# Nanobody design against a Cuniculiplasma PRC-barrel domain-containing protein

Target sequence: MISTDALIEKPVYTEKGVLVGNVYDVILDFESGNVYGLLIKDTNSNVVSEGIPISIPFRWIKSIGDAILLLTFPEKVSYNRREVN

Starting nanobody, numbered sequentially along the chain: QVQLVESGGGSVQAGGSLRLSCAASGSTSSILAMGWFRQAPGKEREGVAALTARSGTTYYANSVKGRFTVSLDNAKNTVYLQMNSLKPEDTALYYCAAFAVRGFGSSKPLSPQYWGQGTQVTVSA

Predicted starting complex, target first:
């Protein structure tokens, strides 16, 4: 079930159940006139290097309920685990 | 539901200015982004400008950058399009649109769910 109220502030989890962060805003694909995906402003530094903001394309979303579950998420840890503070 | 009412269209000579307004009413807390589209005779509808409701991130077509400014008065649920240095090629029917998800969702890209009826802008040489 999707409504616009249901997207903002929802937690986003990887396919392995790890919190990425909460939805901050949407990102438009202005050339096509569509929503591209979701912006997460404060990200979990365990899965996103330095906790930087990231975008989640809508095509990565598996389900939207009380939380957003992703189909896939790049494995940051394979490249950056020694950099996680 | 969301209702969108445009105003501010009209005729102006090249080099002139117009300001379009779009008042949103109804379920406006569900709006993620609002924007302006236009369609000239014989052309496809194209995006002009948009902004997101939460952060106010703005988007512009290359043809209008530096001339048009989109803004939002969140207290009035009204989006504006300030159009300066107007050119004859800006002549079109201008539509206000809102990005909001209505009904049960999908992971597919979302297009604007609500549209105004349009307001005509005519720019004469």
């Amino acid at each position: 079930m999707i409504s616009t109220d249901a997207l903002i502030e929802k937690p986003v989890y990887t396919e392995k159940g790890v919190l990425v962060g909460n939805v901050y805003d949407v990102i438009l694909d202005f050339e096509s006139g569509n929503v591209y995906g979701l912006l997460i402003k404060d990200t979990n530094s365990n899965v996103v290097s330095e906790g930087i903001p990231i975008s989640i394309p809508f095509r990565w979303i598996k389900s939207i309920g009380d939380a957003i579950l992703l189909l896939t998420f790049p494995e940051k840890v394979s490249y950056n685990r020694r950099e996680v503070n | 539901q969301v209702q969108l009412v445009e105003s501010g269209g009209g005729s102006v000579q090249a080099g002139g200015s117009l300001r379009l307004s779009c008042a949103a009413s109804g379920s406006t807390s569900s709006i993620l982004a609002m924007g302006w589209f236009r369609q000239a005779p014989g052309k496809e509808r194209e995006g002009v400008a948009a902004l997101t409701a939460r952060s106010g991130t703005t988007y512009y077509a290359n043809s209008v950058k530096g001339r048009f400014t989109v803004s939002l008065d969140n207290a009035k649920n009204t989006v504006y399009l300030q159009m300066n240095s107007l050119k004859p090629e800006d002549t079109a029917l201008y539509y206000c649109a809102a990005f909001a998800v209505r009904g049960f969702g999908s992971s597919k890209p979302l297009s604007p769910q609500y549209w105004g009826q349009g307001t005509q802008v005519t720019v004469s040489a």

All structures and effects described here were predicted by a model, and none has been tested in an experiment.

Step 1. L32H, R54W and V101Y together ranked far lower than the starting design, the initial baseline. In CDR1, L32 had packed against target L7 and V26. In CDR2, R54 had lain against target I8, Y24 and D25, with a salt bridge to E9 and a hydrogen bond to the Y24 backbone. V101 in CDR3 had no consistent contact. The variant could not be placed reliably, so the damage could not be traced to one mutation.

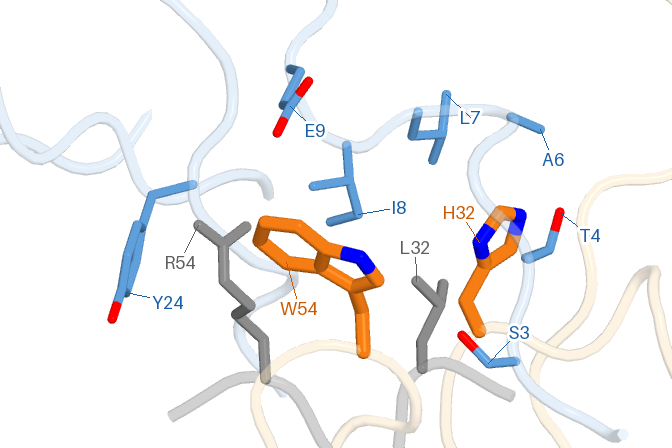
R54W and L32H near target L7, I8, E9 and Y24, with old side chains gray, new ones orange and target residues blue. Dashes in these pictures mark polar contacts in a single prediction; the discussion ignores those that don't recur across predictions.

Step 2. R54K, Y59H and G105F were predicted to impair binding, and again the binding mode was uncertain. Y59 in CDR2 had rested on target L28 and F30 and hydrogen-bonded to the L28 backbone, whereas G105 in CDR3 had no regular partner. Lysine kept the charge at 54, but histidine may have been too short to stand in for tyrosine.

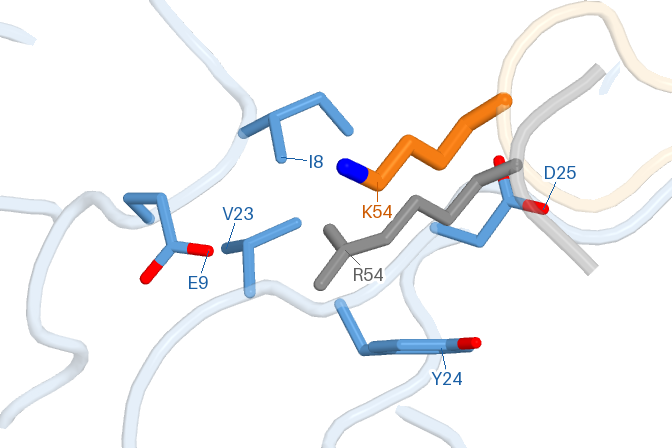
R54K beside target I8, E9, Y24 and D25.

Step 3. Y59W alone gave a poorer predicted binder, with no dependable model of the complex. Aromatic character was evidently not enough here. Tyrosine probably suited the site because its ring could cover target L28 and F30 while its hydroxyl reached the backbone, a geometry that tryptophan cannot copy.

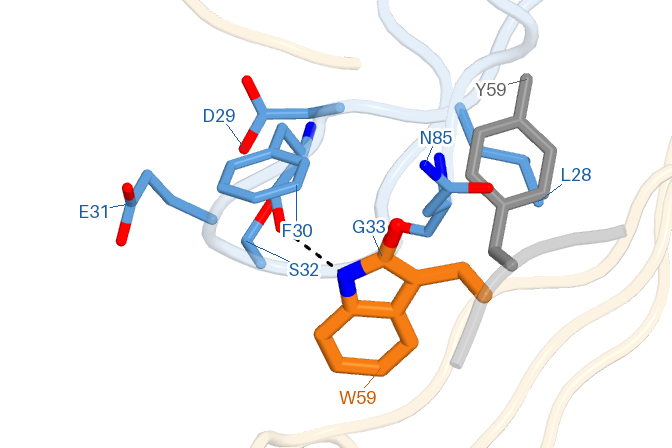
Y59W with target L28, D29 and F30.

Step 4. With L32K and K108F, the predicted effect was negative and no clear pose emerged. K108 in CDR3 had only grazed target F58. L32K put a charge where leucine had met the nonpolar target residues L7 and V26, making it the likelier culprit, though it was not tested separately.

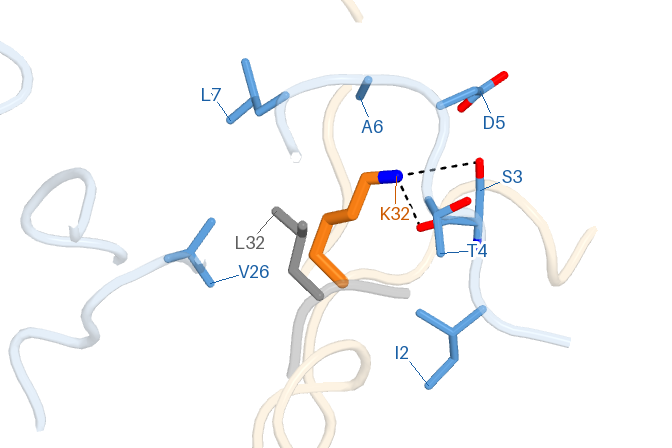
L32K among target A6, L7 and V26.

Step 5. R54K by itself ranked level with the baseline and was not retained. Lysine preserved the salt bridge to target E9 and the packing on I8 and D25, but lost both the packing and the backbone hydrogen bond at Y24. Those interactions seemed dispensable, which pointed to Y59H or G105F as the trouble in step 2.

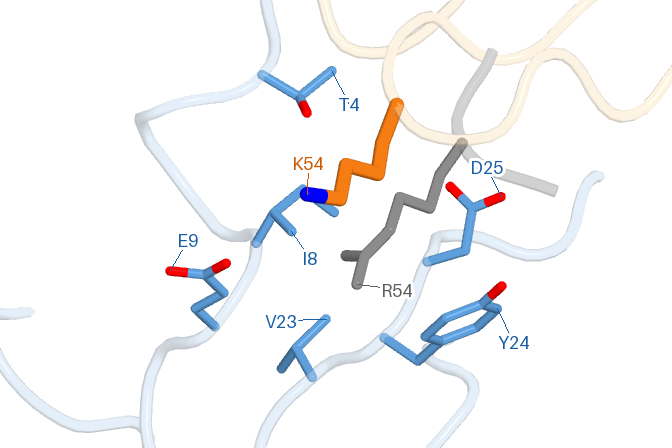
R54K alongside target I8, E9, Y24 and D25.

Step 6. F99W and G103K, both in CDR3, were predicted to improve binding and became part of the baseline. F99 had packed on target L28, G33, N34 and V35. Tryptophan kept L28 and G33 and added a hydrogen bond to the G33 backbone, presumably through its indole NH, a donor that phenylalanine lacks. Position 103 made no lasting contact before or after. The new bond was a plausible source of the gain, but the two mutations were not separated.

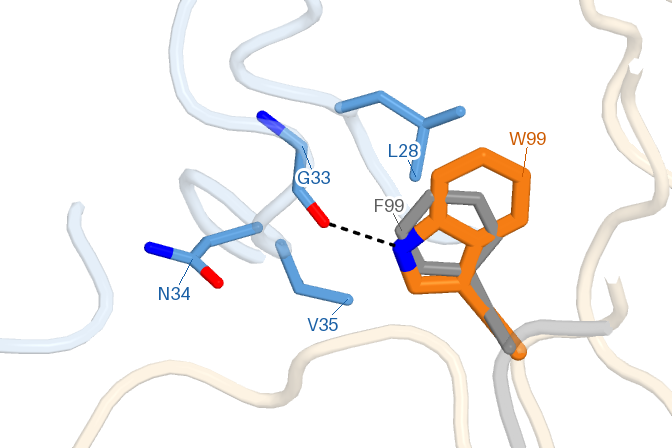
F99W against target L28, G33, N34 and V35.

Step 7. The combination of A50H, F104L and S111Y was predicted to destabilize the complex severely. A50 in CDR2 had packed on target F30, while in CDR3, F104 had packed on target I64 and S111 had brushed G33 and N34. A polar ring beside F30, a smaller side chain at 104 or crowding at 111 could each have contributed, but the pose was too uncertain to tell.

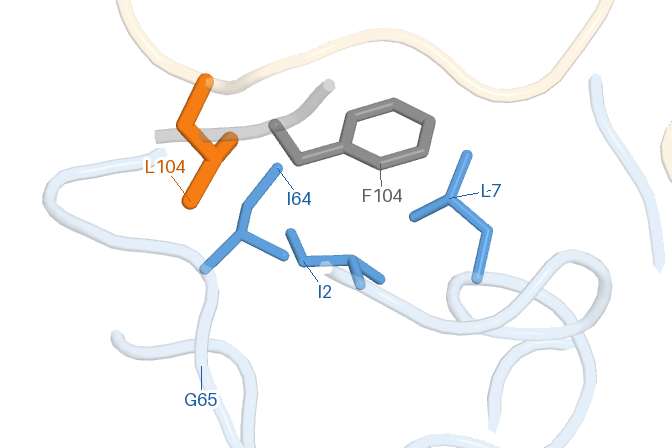
F104L near target I64 and G65, with the variant superposed on the earlier design's pose.

Step 8. Y59R with K108R ranked much lower, leaving no trustworthy pose. The mutation at 108 was conservative and lay at the fringe of the interface. Suspicion therefore fell on Y59R, which replaced the ring on target L28 and F30 with a flexible, charged side chain.

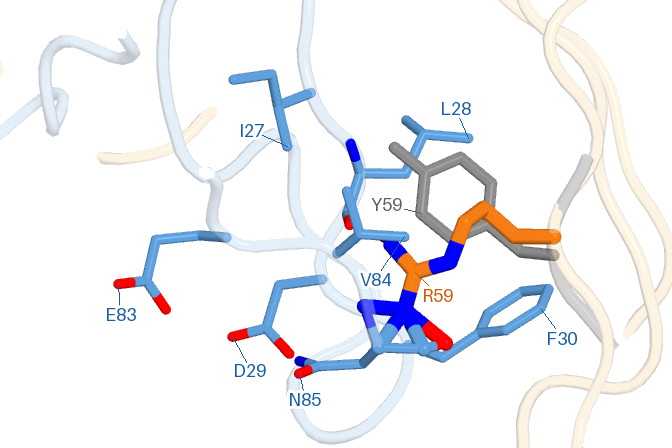
Y59R next to target L28, D29 and F30.

Step 9. S30R, A33G and S107G made a poorer predicted binder. In CDR1, R30 only skimmed target S3, and removing the A33 methyl group abolished its packing on target L28. In CDR3, G107 lost serine's faint contacts with target F58 and I61. Elsewhere, binder T52 gained packing on V26 and F104 on F58, while S55 left Y24. The glycines may have cost both packing and loop rigidity.

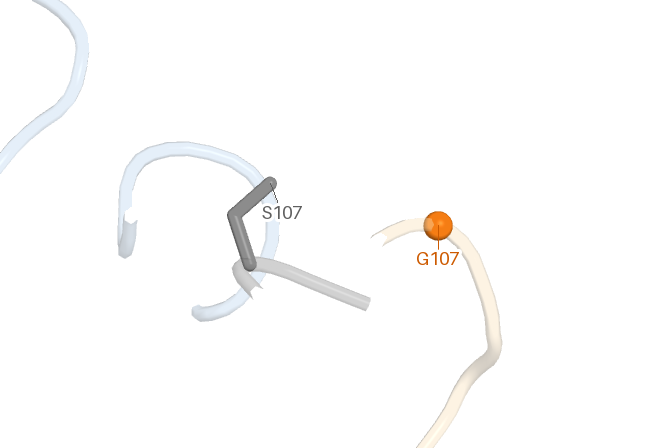
S107G with the old binder superposed on the new pose and no target residue close enough to be drawn.

Step 10. A50Y, Y59E and F104V ranked lower. Y50 reached beyond target F30 to L28 and G33 and hydrogen-bonded to the F30 backbone, and binder T28, S29 and I31 formed backbone hydrogen bonds with target S3 and D5. However, E59 lost tyrosine's hydrogen bond and most of its packing, and V104 kept only a tenuous hold near target I64 and G65. These losses may have masked a useful ring at 50.

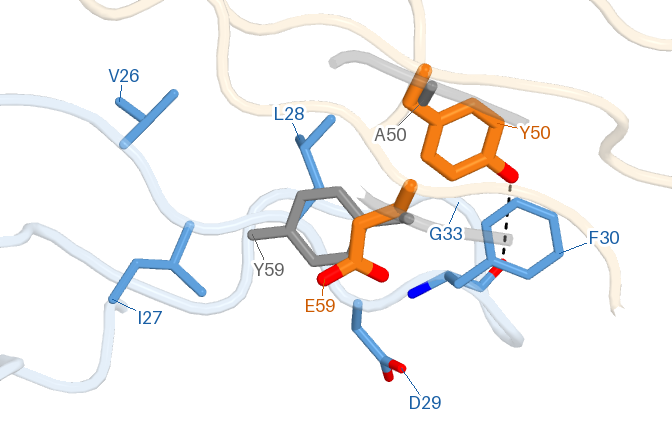
A50Y and Y59E around target L28, F30 and G33.

Step 11. R54G, S55T and the reversion W99F left predicted binding essentially unchanged, so the baseline stood. G54 gave up the salt bridge to target E9 and nearly all of arginine's packing. T55 in CDR2 kept serine's hydrogen bonds to target D25 and its contact with Y24, adding packing on D25. F99 lost the bond to the target G33 backbone and packed on G33, N34 and V35. Either R54 and W99 mattered less than their contacts suggested, or gains and losses cancelled.

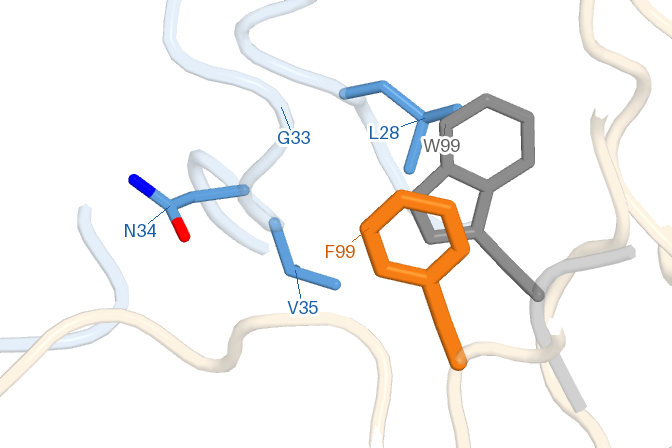
W99F beside target L28, G33, N34 and V35.

Step 12. For S30W, S55F and V101A, the predicted effect was negative. W30 picked up packing on target A6, and position 101 shifted from A6 to L7. F55 packed on target Y24 and D25 but lost the hydrogen bonds that serine had made to D25. Leaving that carboxylate with a nonpolar neighbor was a reasonable explanation, although the other mutations could have contributed.

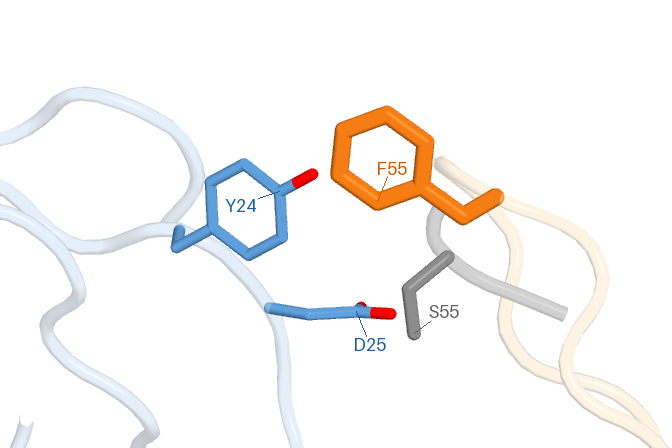
S55F with target Y24 and D25.

Step 13. S55T alone made no appreciable difference to the ranking and was set aside. Threonine retained a hydrogen bond to target D25 and packed on Y24 and D25, though the bond from its own backbone was not seen this time. Either small hydroxyl side chain appeared to serve.

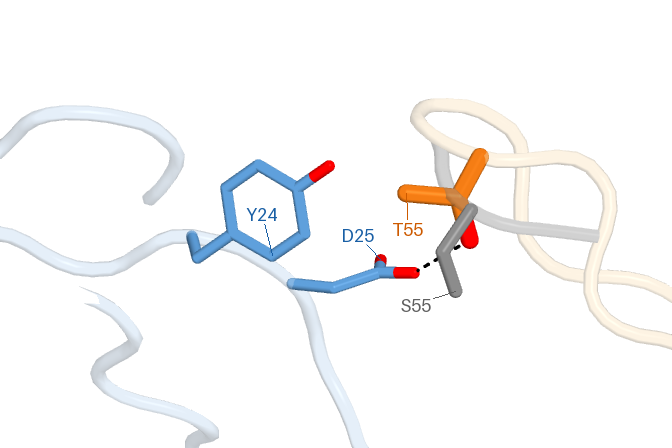
S55T next to target Y24 and D25.

Step 14. A50F was predicted to stabilize the complex and joined the baseline. Alanine had reached only target F30, whereas phenylalanine packed on L28, F30 and G33, and binder framework residue A61 also came against F30. The ring probably filled unused space over this hydrophobic patch. Histidine and tyrosine had been tried here only alongside other mutations, so their own merits remained unknown.

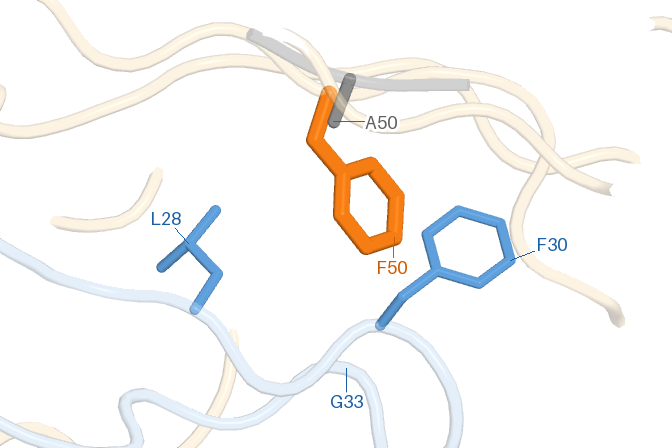
A50F facing target L28, F30 and G33.

Step 15. S30L, T52M and R54N produced a much poorer predicted binder that could not be positioned with confidence. S30 had been marginal, just touching target S3 and A6, but T52 in CDR2 had hydrogen-bonded to target D25 and packed on L28. Methionine is longer and has no hydroxyl. Since a design lacking the charge at 54 had held its rank in step 11, T52M was the stronger suspect.

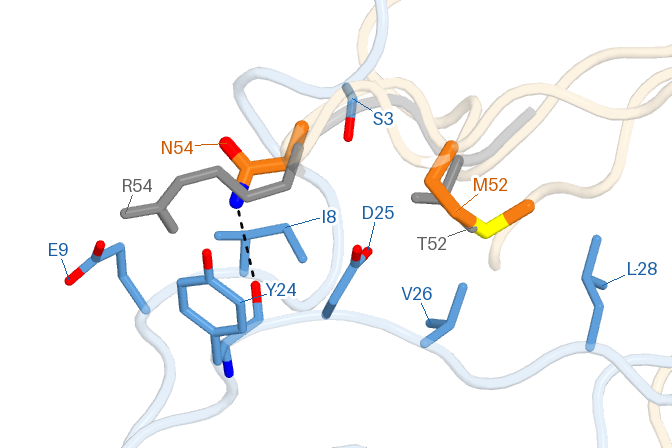
R54N and T52M near target E9, Y24, D25, V26 and L28.

Step 16. T52Q, A53T and K108F were predicted to impair binding sharply, and the pose was again unresolved. A53 in CDR2 and K108 had made only glancing contacts, with target I2 and F58 respectively. Glutamine can hydrogen-bond, but may have been too long for the place threonine occupied between target D25 and L28. This agreed with step 15, though neither step isolated position 52.

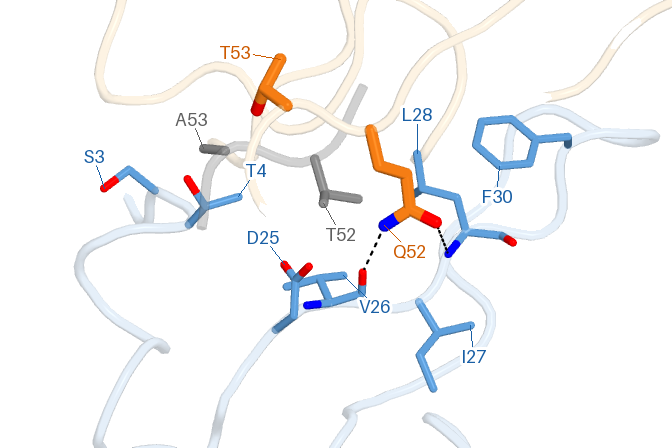
T52Q and A53T by target D25, V26 and L28.

Step 17. R54G, S55T and F104Y ranked higher and were adopted. G54 traded arginine's contacts, including the salt bridge to target E9, for a backbone hydrogen bond to D25, and T55 engaged D25 through both backbone and side chain. Y104 lost phenylalanine's packing on target K10 and I64. Meanwhile binder S29 settled against the target's N-terminal loop, pairing with the S3 backbone, packing on T4 and hydrogen-bonding to D5. Removing the arginine may have allowed a closer approach, but the contacts did not show which mutation was responsible.

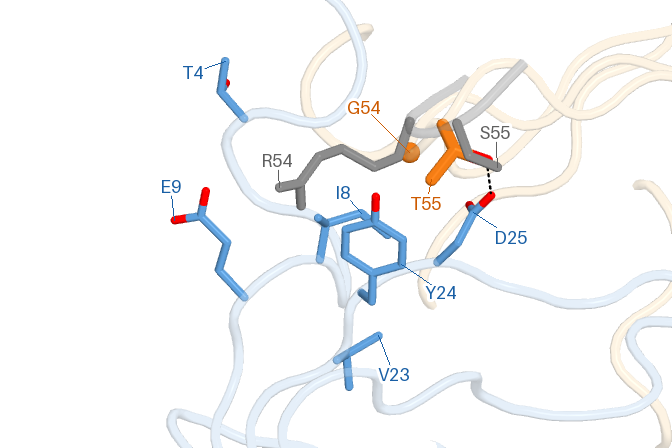
R54G and S55T beside target I8, E9, Y24 and D25.

The design from step 17 was the best of the run. Carrying A50F, R54G, S55T, F99W, G103K and F104Y, it ranked far higher than the start, although its predicted interface was only moderately confident.

Final nanobody: QVQLVESGGGSVQAGGSLRLSCAASGSTSSILAMGWFRQAPGKEREGVAFLTAGTGTTYYANSVKGRFTVSLDNAKNTVYLQMNSLKPEDTALYYCAAWAVRKYGSSKPLSPQYWGQGTQVTVSA

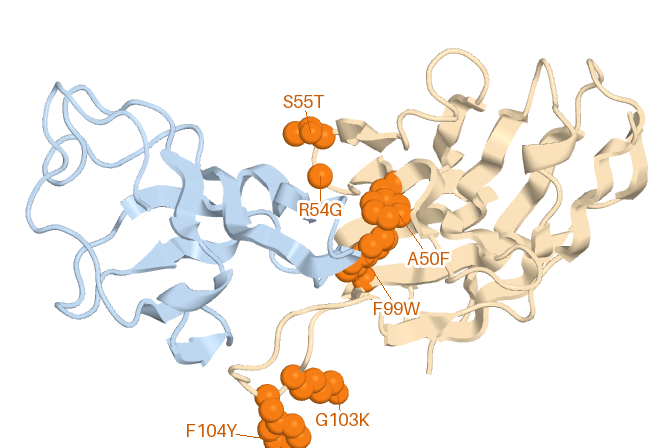
The final complex, with the target pale blue, the binder pale orange and side chains that differ from the start as orange spheres.

The predictions favored a binder that covered target L28 and F30 with aromatic rings. Phenylalanine at binder position 50 was the only mutation to help on its own, and every design that replaced Y59 ranked lower. Binder A33 and W99 also packed on L28, with W99 bonding to the target G33 backbone, though its advantage over phenylalanine remained unproven.

At target D25, the models favored small hydrogen-bonding residues in CDR2: threonine at 52, serine or threonine at 55, and a glycine backbone at 54. The salt bridge to target E9 was not required. On either side, nonpolar L32 and V101 covered target A6 and L7, S29 paired with the target's N-terminal backbone, and L110 bonded to the V35 backbone while packing on V35 and F58. S29 and L110 were never varied, so their importance rested on contacts alone.

The predictions argued most directly against tryptophan at binder position 59. With less certainty, because these came in combinations, they also disfavored other replacements of Y59, polar or charged residues at 32, glycine at 33, long side chains at 52 and a bulky nonpolar ring at 55.